# Tuning a minibinder against a Meloidogyne MSP domain

The target is an MSP domain-containing protein from Meloidogyne, the root-knot nematodes.

Target sequence: MAVQVDPPSVQLPAGGGNVALKLVNAGLEQRFAYKLRSSNNEHYRVNPVFGFVEPNSSATISVDRLPGPPKTDDRLEICFTTVPPDAADARSLFPPGSSGDFKLDVPVAAT

The binder is a helical design of 72 residues.

Starting sequence: GEEEEEEEEDTLDPEEVRRFERLFRRRGLRVLLSLLRRYLRTRNPRIRRRQARFLRSIFREYEREEEEEQQQ

The two are predicted to dock like this:
């Protein structure tokens, strides 16, 4: 696997906070599209939800925690699919219900 | 013929390799450790140059982030 997410897990204050996820594509040739899903859409906002990560490059995703009760068993899923180099719209590569070709899970705790 | 290109470092020197490896290992960046090792075995000059540029760029991003974290 040539793609890694950093950090591999997230801790945020339950009263609110922000963290950046970095998607690192260490592959030479394969461009990926990604889609984020959250187990808790009430208290987390991610931006962007869809995007690309180019070969030998990284992409940054902002994760905001909205105030709410502490919870330690949430997760973000990052779904990936391979794409041709000229694709322009990552959203179109994830039909409804699609999880792509593979995914990475990022455990999230708010305390 | 001659082309006008800006000088770029086409190879990583041994001290850069050691610094990159140390940071990537410390942060658990296994795909970057693998890339660094592949770079050391890559013979194609275009691929090697691209790998070196990426490794330098991503190293600088992480180095900058660590410096900011240390200054709280």

The target's site spans strands carrying Gln4, Asp6, Lys22, Val24 and Asn56 to Ser58, with loops contributing Ala2, Ala26 and Leu28. All structures and binding changes here are computed, not measured. Each variant is built on, and compared with, the best design so far: the incumbent.

## Q51L

Problem: The binder's Gln51, in helix 3, grazes target Leu28 and Asn56. Is predicted binding lower or higher after Q51L?

Solution: Much lower. No reliable pose emerges, and glutamine's faint contacts don't explain the loss.

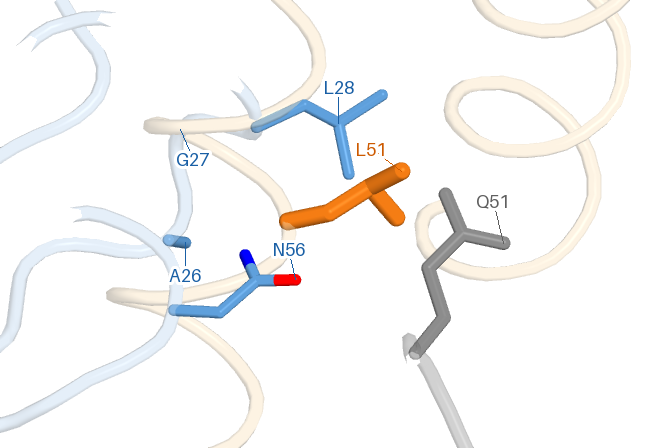
Q51L overlaid on the earlier pose, with the old side chain gray, the new one orange, and target residues including Leu28 and Asn56 blue. The close-ups each come from a single predicted structure, whose polar contacts are dashed; the description keeps to bonds found in a majority of the models.

## I58Q

Problem: The binder's Ile58, in helix 3, brushes target Lys22 and Ser58. Is the design improved by I58Q?

Solution: It appears not; predicted binding worsens sharply. Glutamine hydrogen-bonds to target Lys22, which loses its salt bridge with binder Glu65, perhaps a poor trade.

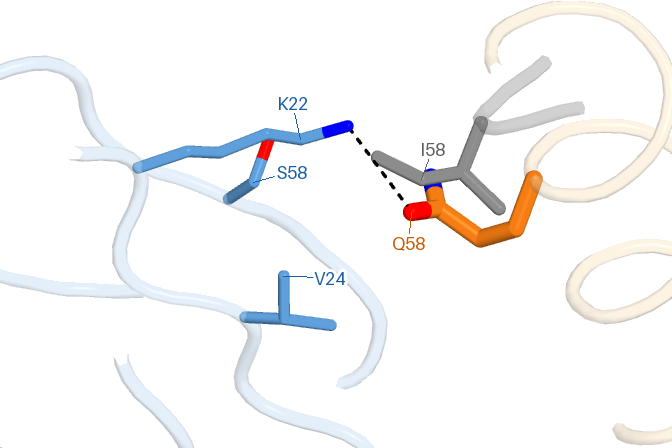
I58Q beside target Lys22, Val24 and Ser58.

## L35F

Problem: The binder's Leu35, in helix 2, rests against target Ala26. Does L35F give better predicted affinity than the incumbent has?

Solution: No, far poorer. The variant has no dependable pose, possibly because the ring is too bulky.

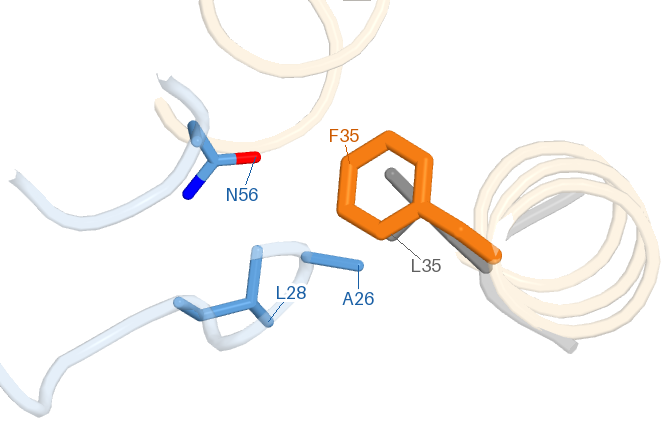
L35F near target Ala26, Leu28 and Asn56.

## L32V

Problem: The binder's Leu32, in helix 2, covers target Val24. Can the L32V variant out-bind the incumbent?

Solution: No, it is predicted to fall far short. Valine only skims target Val24 and Ala26, suggesting that this hydrophobic contact needs leucine's reach.

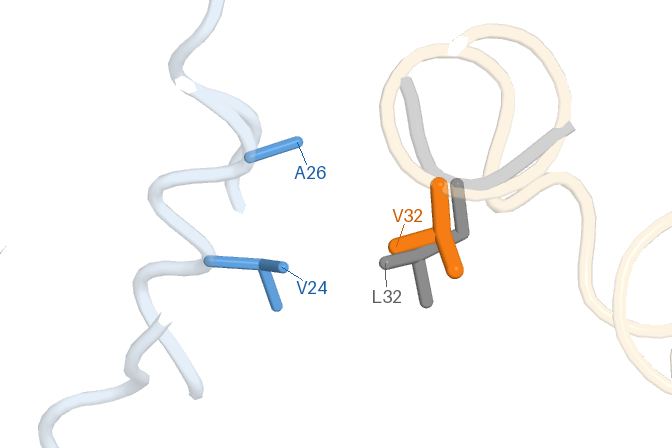
L32V opposite target Val24 and Ala26.

## L35E and Y62E

Problem: Binder Leu35 meets target Ala26, while Tyr62, in helix 3, lies against target Asp6 and Lys22, hydrogen-bonding to the aspartate. Is the binder worse after L35E and Y62E?

Solution: Yes, modelled binding is much worse, with no trustworthy pose. Lost packing or repulsion from target Asp6 could contribute, but neither replacement is isolated.

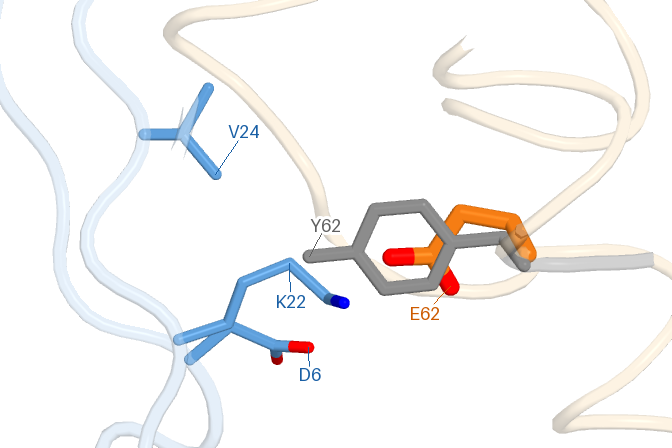
Y62E overlaid on the earlier pose, near target Asp6, Lys22 and Val24.

## R30L and L35F

Problem: Binder Arg30, in helix 2, makes a backbone hydrogen bond to target Gln4, and binder Leu35 contacts target Ala26. Is computed binding lower or higher after R30L and L35F?

Solution: Far lower, and the pose is uncertain. L35F does similar damage alone, so this says little about R30L.

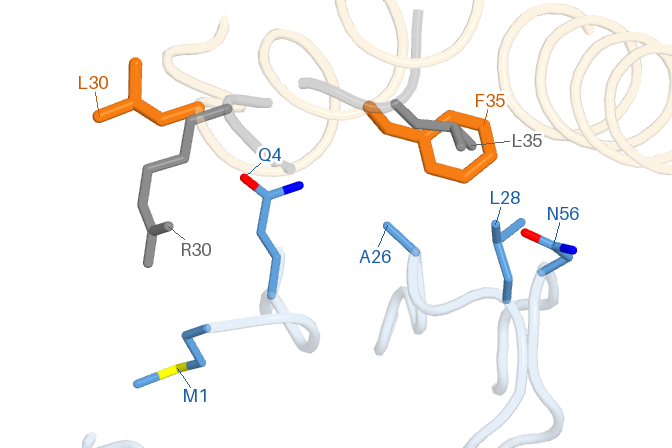
R30L and L35F with target Gln4, Ala26 and neighbours.

## L35I

Problem: L35I moves the branch point of the binder side chain lying on target Ala26. Is the design improved?

Solution: It appears not; predicted binding drops steeply, leaving no clear pose. Branching beside the backbone may crowd the interface or suit the helix less well.

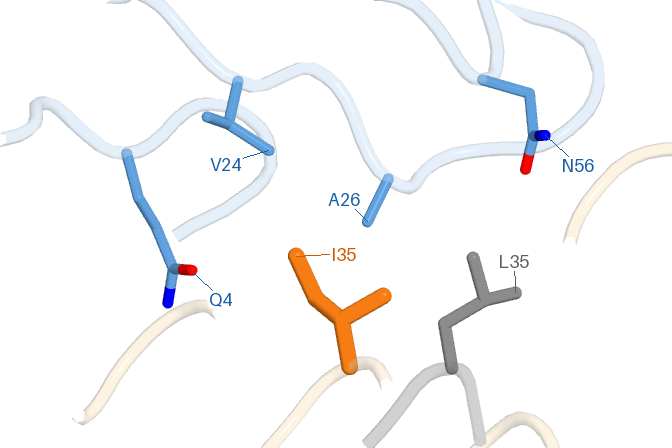
L35I among target Gln4, Val24, Ala26 and Asn56.

## F54L and Y62M

Problem: In the binder's helix 3, Phe54 covers target Asn56 and Ser57, and Tyr62 engages target Asp6 and Lys22. Do F54L and Y62M give better predicted affinity?

Solution: No, much poorer. Leucine keeps the ring's partners and adds target Ala26, but methionine hardly reaches target Lys22. The pose shifts, breaking binder Arg27's salt bridge to target Asp6 and the backbone bonds from binder Gly28 and Arg30 to target Gln4. One or both rings may hold the binder in register.

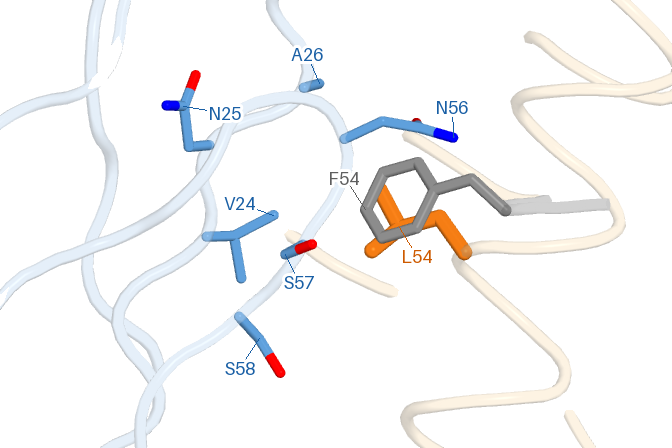
F54L against target Ala26, Asn56 and Ser57.

## R38E

Problem: The binder's Arg38, in helix 2, has no lasting target contact. Can the R38E variant out-bind the incumbent?

Solution: No, the prediction is about a tie, so the incumbent stays. Glutamate finds no steady partner either, probably why the charge reversal is tolerated.

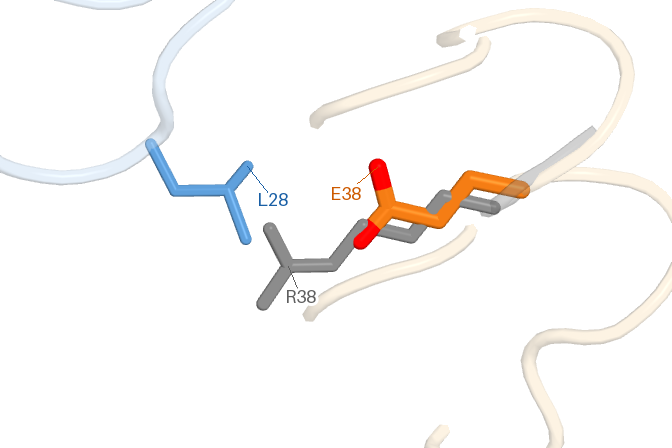
R38E with target Leu28.

## R50F and E65D

Problem: In the binder's helix 3, Arg50 hydrogen-bonds to target Leu28's backbone, and Glu65 forms a salt bridge with target Lys22. Is the binder worse after R50F and E65D?

Solution: Yes, it is expected to bind far worse, and no convincing pose appears. Phenylalanine cannot supply arginine's hydrogen bond and aspartate has less reach; either could matter.

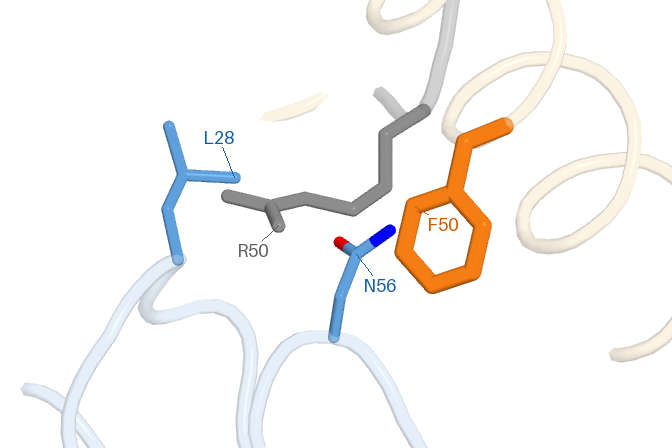
R50F beside target Leu28 and Asn56.

## V31K

Problem: The binder's Val31, in helix 2, nestles among target Ala2, Gln4, Val24 and Ala26, with a backbone hydrogen bond to that glutamine. Is predicted binding lower or higher after V31K?

Solution: Much lower, without a settled pose. A long, charged side chain probably fits badly in this snug, largely nonpolar spot.

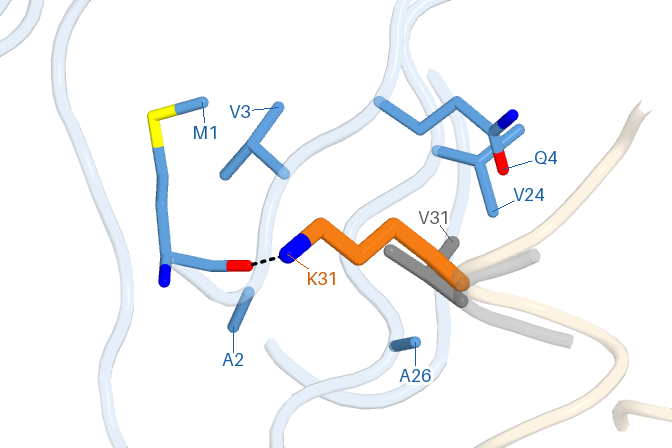
V31K among target Ala2, Gln4, Val24 and Ala26.

## I58L and E65L

Problem: Binder Ile58 skims target Lys22 and Ser58, while binder Glu65 pairs with that lysine. Is the design improved by I58L and E65L?

Solution: It appears not; computed binding worsens greatly, and the placement is unreliable. The reshaped side chain at 58, the leucine at 65 or both could be responsible.

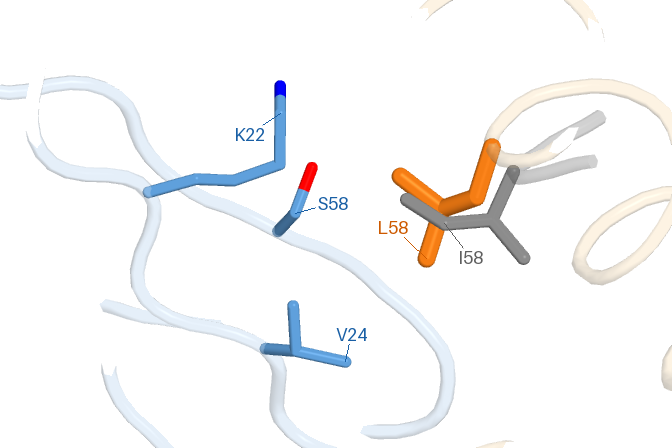
I58L near target Lys22, Val24 and Ser58.

## S34A and E65I

Problem: Binder Ser34, in helix 2, has no steady target partner, while binder Glu65 bridges to target Lys22. Do S34A and E65I give better predicted affinity?

Solution: Yes, better, and both replacements enter the incumbent. Alanine makes no lasting contact and isoleucine only brushes target Lys22, so contacts don't explain the gain. Alanine may stabilize the helix, but neither replacement can be credited alone.

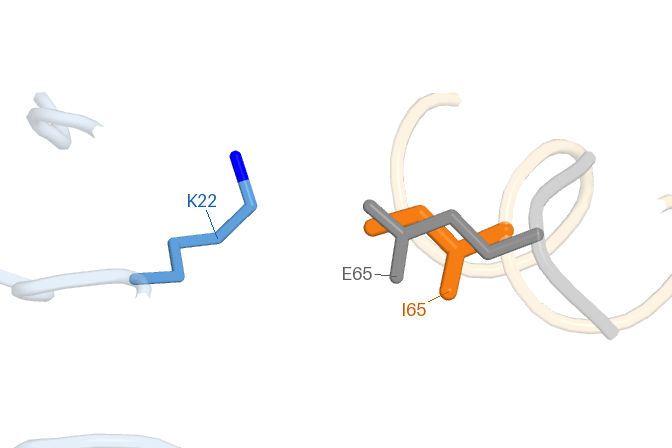
E65I beside target Lys22.

## Y62A

Problem: Binder Tyr62 lays its ring against target Asp6 and Lys22 and hydrogen-bonds to the former. Can the Y62A variant out-bind the new incumbent?

Solution: No, it is predicted to fall far short. The binder adopts a different pose, with alanine grazing target Leu28, which suggests that the ring is an anchor.

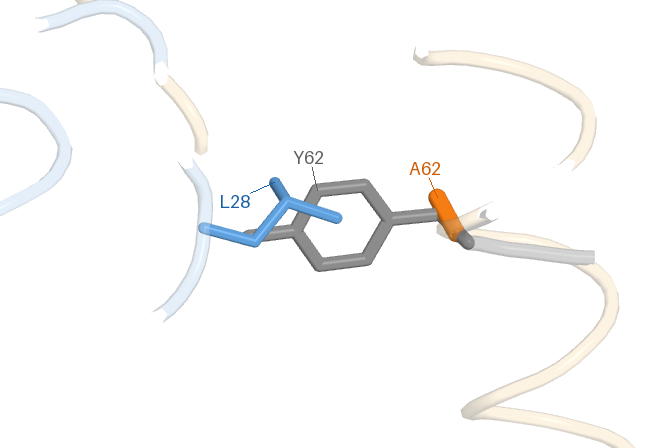
Y62A near target Leu28, with the old binder overlaid on the new pose.

## R30M

Problem: Binder Arg30 holds target Gln4 through a backbone hydrogen bond. Is the design worse after R30M?

Solution: Yes, it is predicted to bind worse. The bond survives, so contacts offer no explanation; arginine's charge may help indirectly.

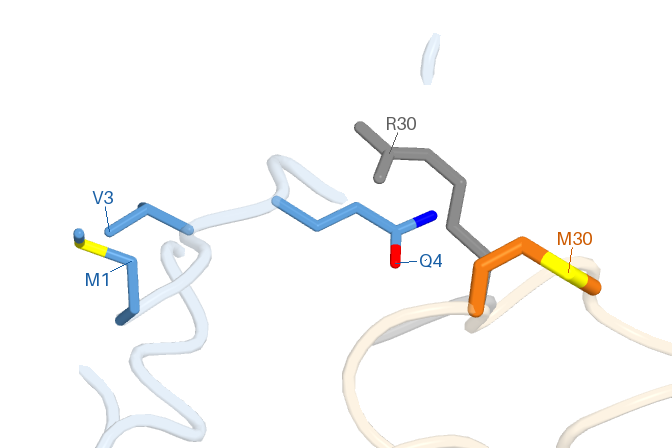
R30M with target Met1, Val3 and Gln4.

## V31Q

Problem: Binder Val31 sits among target Ala2, Gln4, Val24 and Ala26. Is modelled binding lower or higher after the polar but uncharged V31Q?

Solution: Far lower, with no credible pose. As with lysine, length and polarity are likely liabilities.

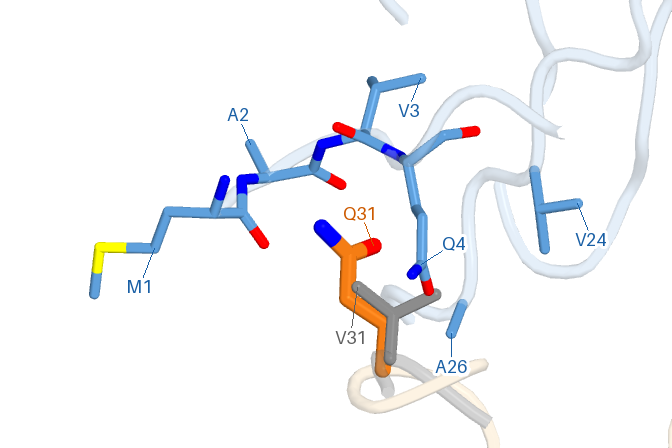
V31Q facing target Ala2, Gln4, Val24 and Ala26.

## V31I

Problem: V31I adds one carbon to the binder valine in that same niche. Is the design improved?

Solution: It appears not; predicted binding worsens sharply. Isoleucine keeps valine's contacts and adds target Val3, so no lost contact explains it. Even slight extra bulk may strain the fit.

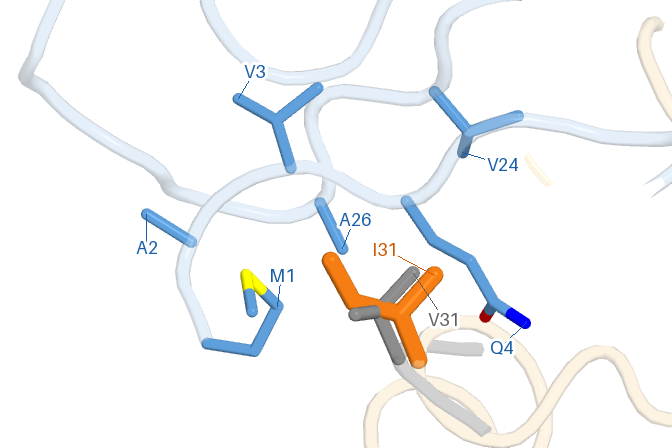
V31I with target Ala2, Val3, Gln4, Val24 and Ala26.

## Y62F

Problem: Binder Tyr62 leans on target Asp6 and Lys22, hydrogen-bonding to the aspartate. Does Y62F, which removes the hydroxyl, give better predicted affinity?

Solution: Yes, better, and this variant becomes the incumbent. Phenylalanine loses the hydrogen bond but keeps both neighbours and adds target Val24. Binder Val31 loses contact with that valine, while binder Arg50 settles against target Leu28. Ring packing seems to be what counts here.

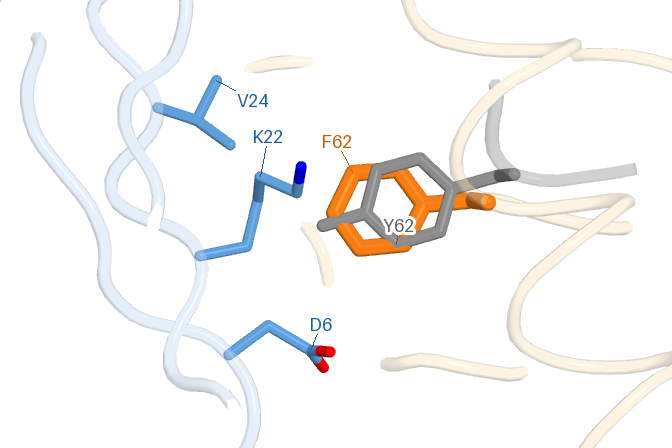
Y62F against target Asp6, Lys22 and Val24.

## L35A

Problem: Binder Leu35 presses on target Ala26. Can the L35A variant out-bind the incumbent?

Solution: Yes, it is predicted to, and L35A is kept. Alanine scarcely touches target Ala26, but binder Arg38 now hydrogen-bonds to that target residue's backbone, and binder Phe54 packs against it. A small side chain may let these neighbours close in, consistent with the losses from phenylalanine and isoleucine.

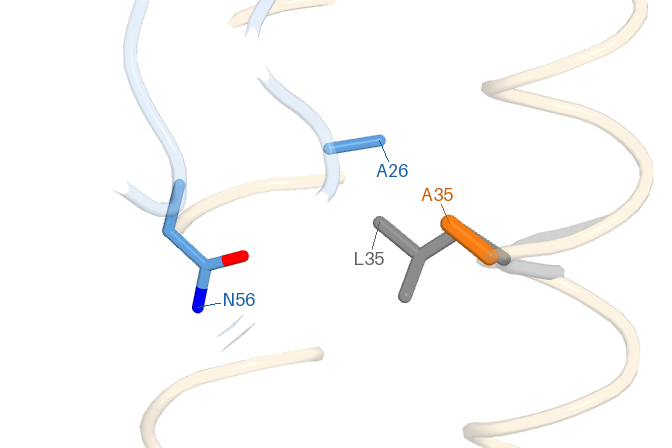
L35A near target Ala26 and Asn56.

## S34A, L35A, Y62F and E65I together

The best design carries these four replacements. It is predicted to bind far better than the start, with a confidently modelled interface.

Final sequence: GEEEEEEEEDTLDPEEVRRFERLFRRRGLRVLLAALRRYLRTRNPRIRRRQARFLRSIFREFERIEEEEQQQ

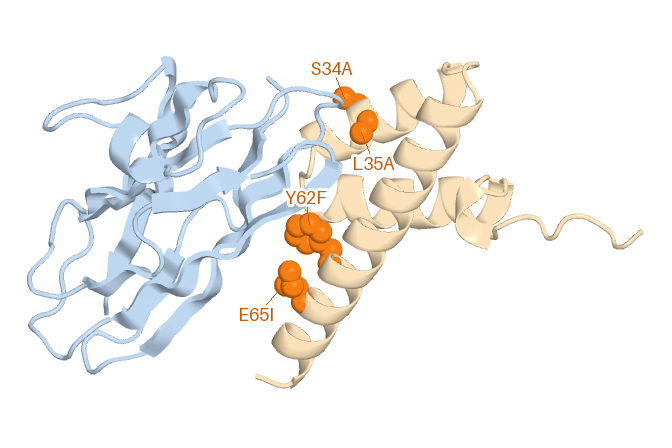
The final complex, with the target pale blue, the binder pale orange and the replaced side chains as orange spheres.

## What this target wants

The predictions favor backbone hydrogen bonds from binder Gly28, Arg30 and Val31 to target Gln4, alongside closely sized side chains in helix 2: valine at 31, leucine at 32 and alanine at 35. In helix 3, they favor phenylalanine at 62, spanning target Asp6, Lys22 and Val24. Binder Phe54 covers target Ala26, Asn56 and Ser57, though it is never tested alone.

In the best model, binder Arg27 and Glu61 form salt bridges with target Asp6 and Lys22, while binder Arg38 and Arg50 hydrogen-bond to the backbone of target Ala26 and Leu28. The salt bridge from binder position 65 appears dispensable, at least alongside S34A.

The predictions argue against enlarging binder position 31, shortening 32, placing a ring or beta branch at 35, or removing the ring at 62. They also favor keeping binder Arg30, Gln51 and Ile58, whose side chains seem to matter more than their starting contacts suggest.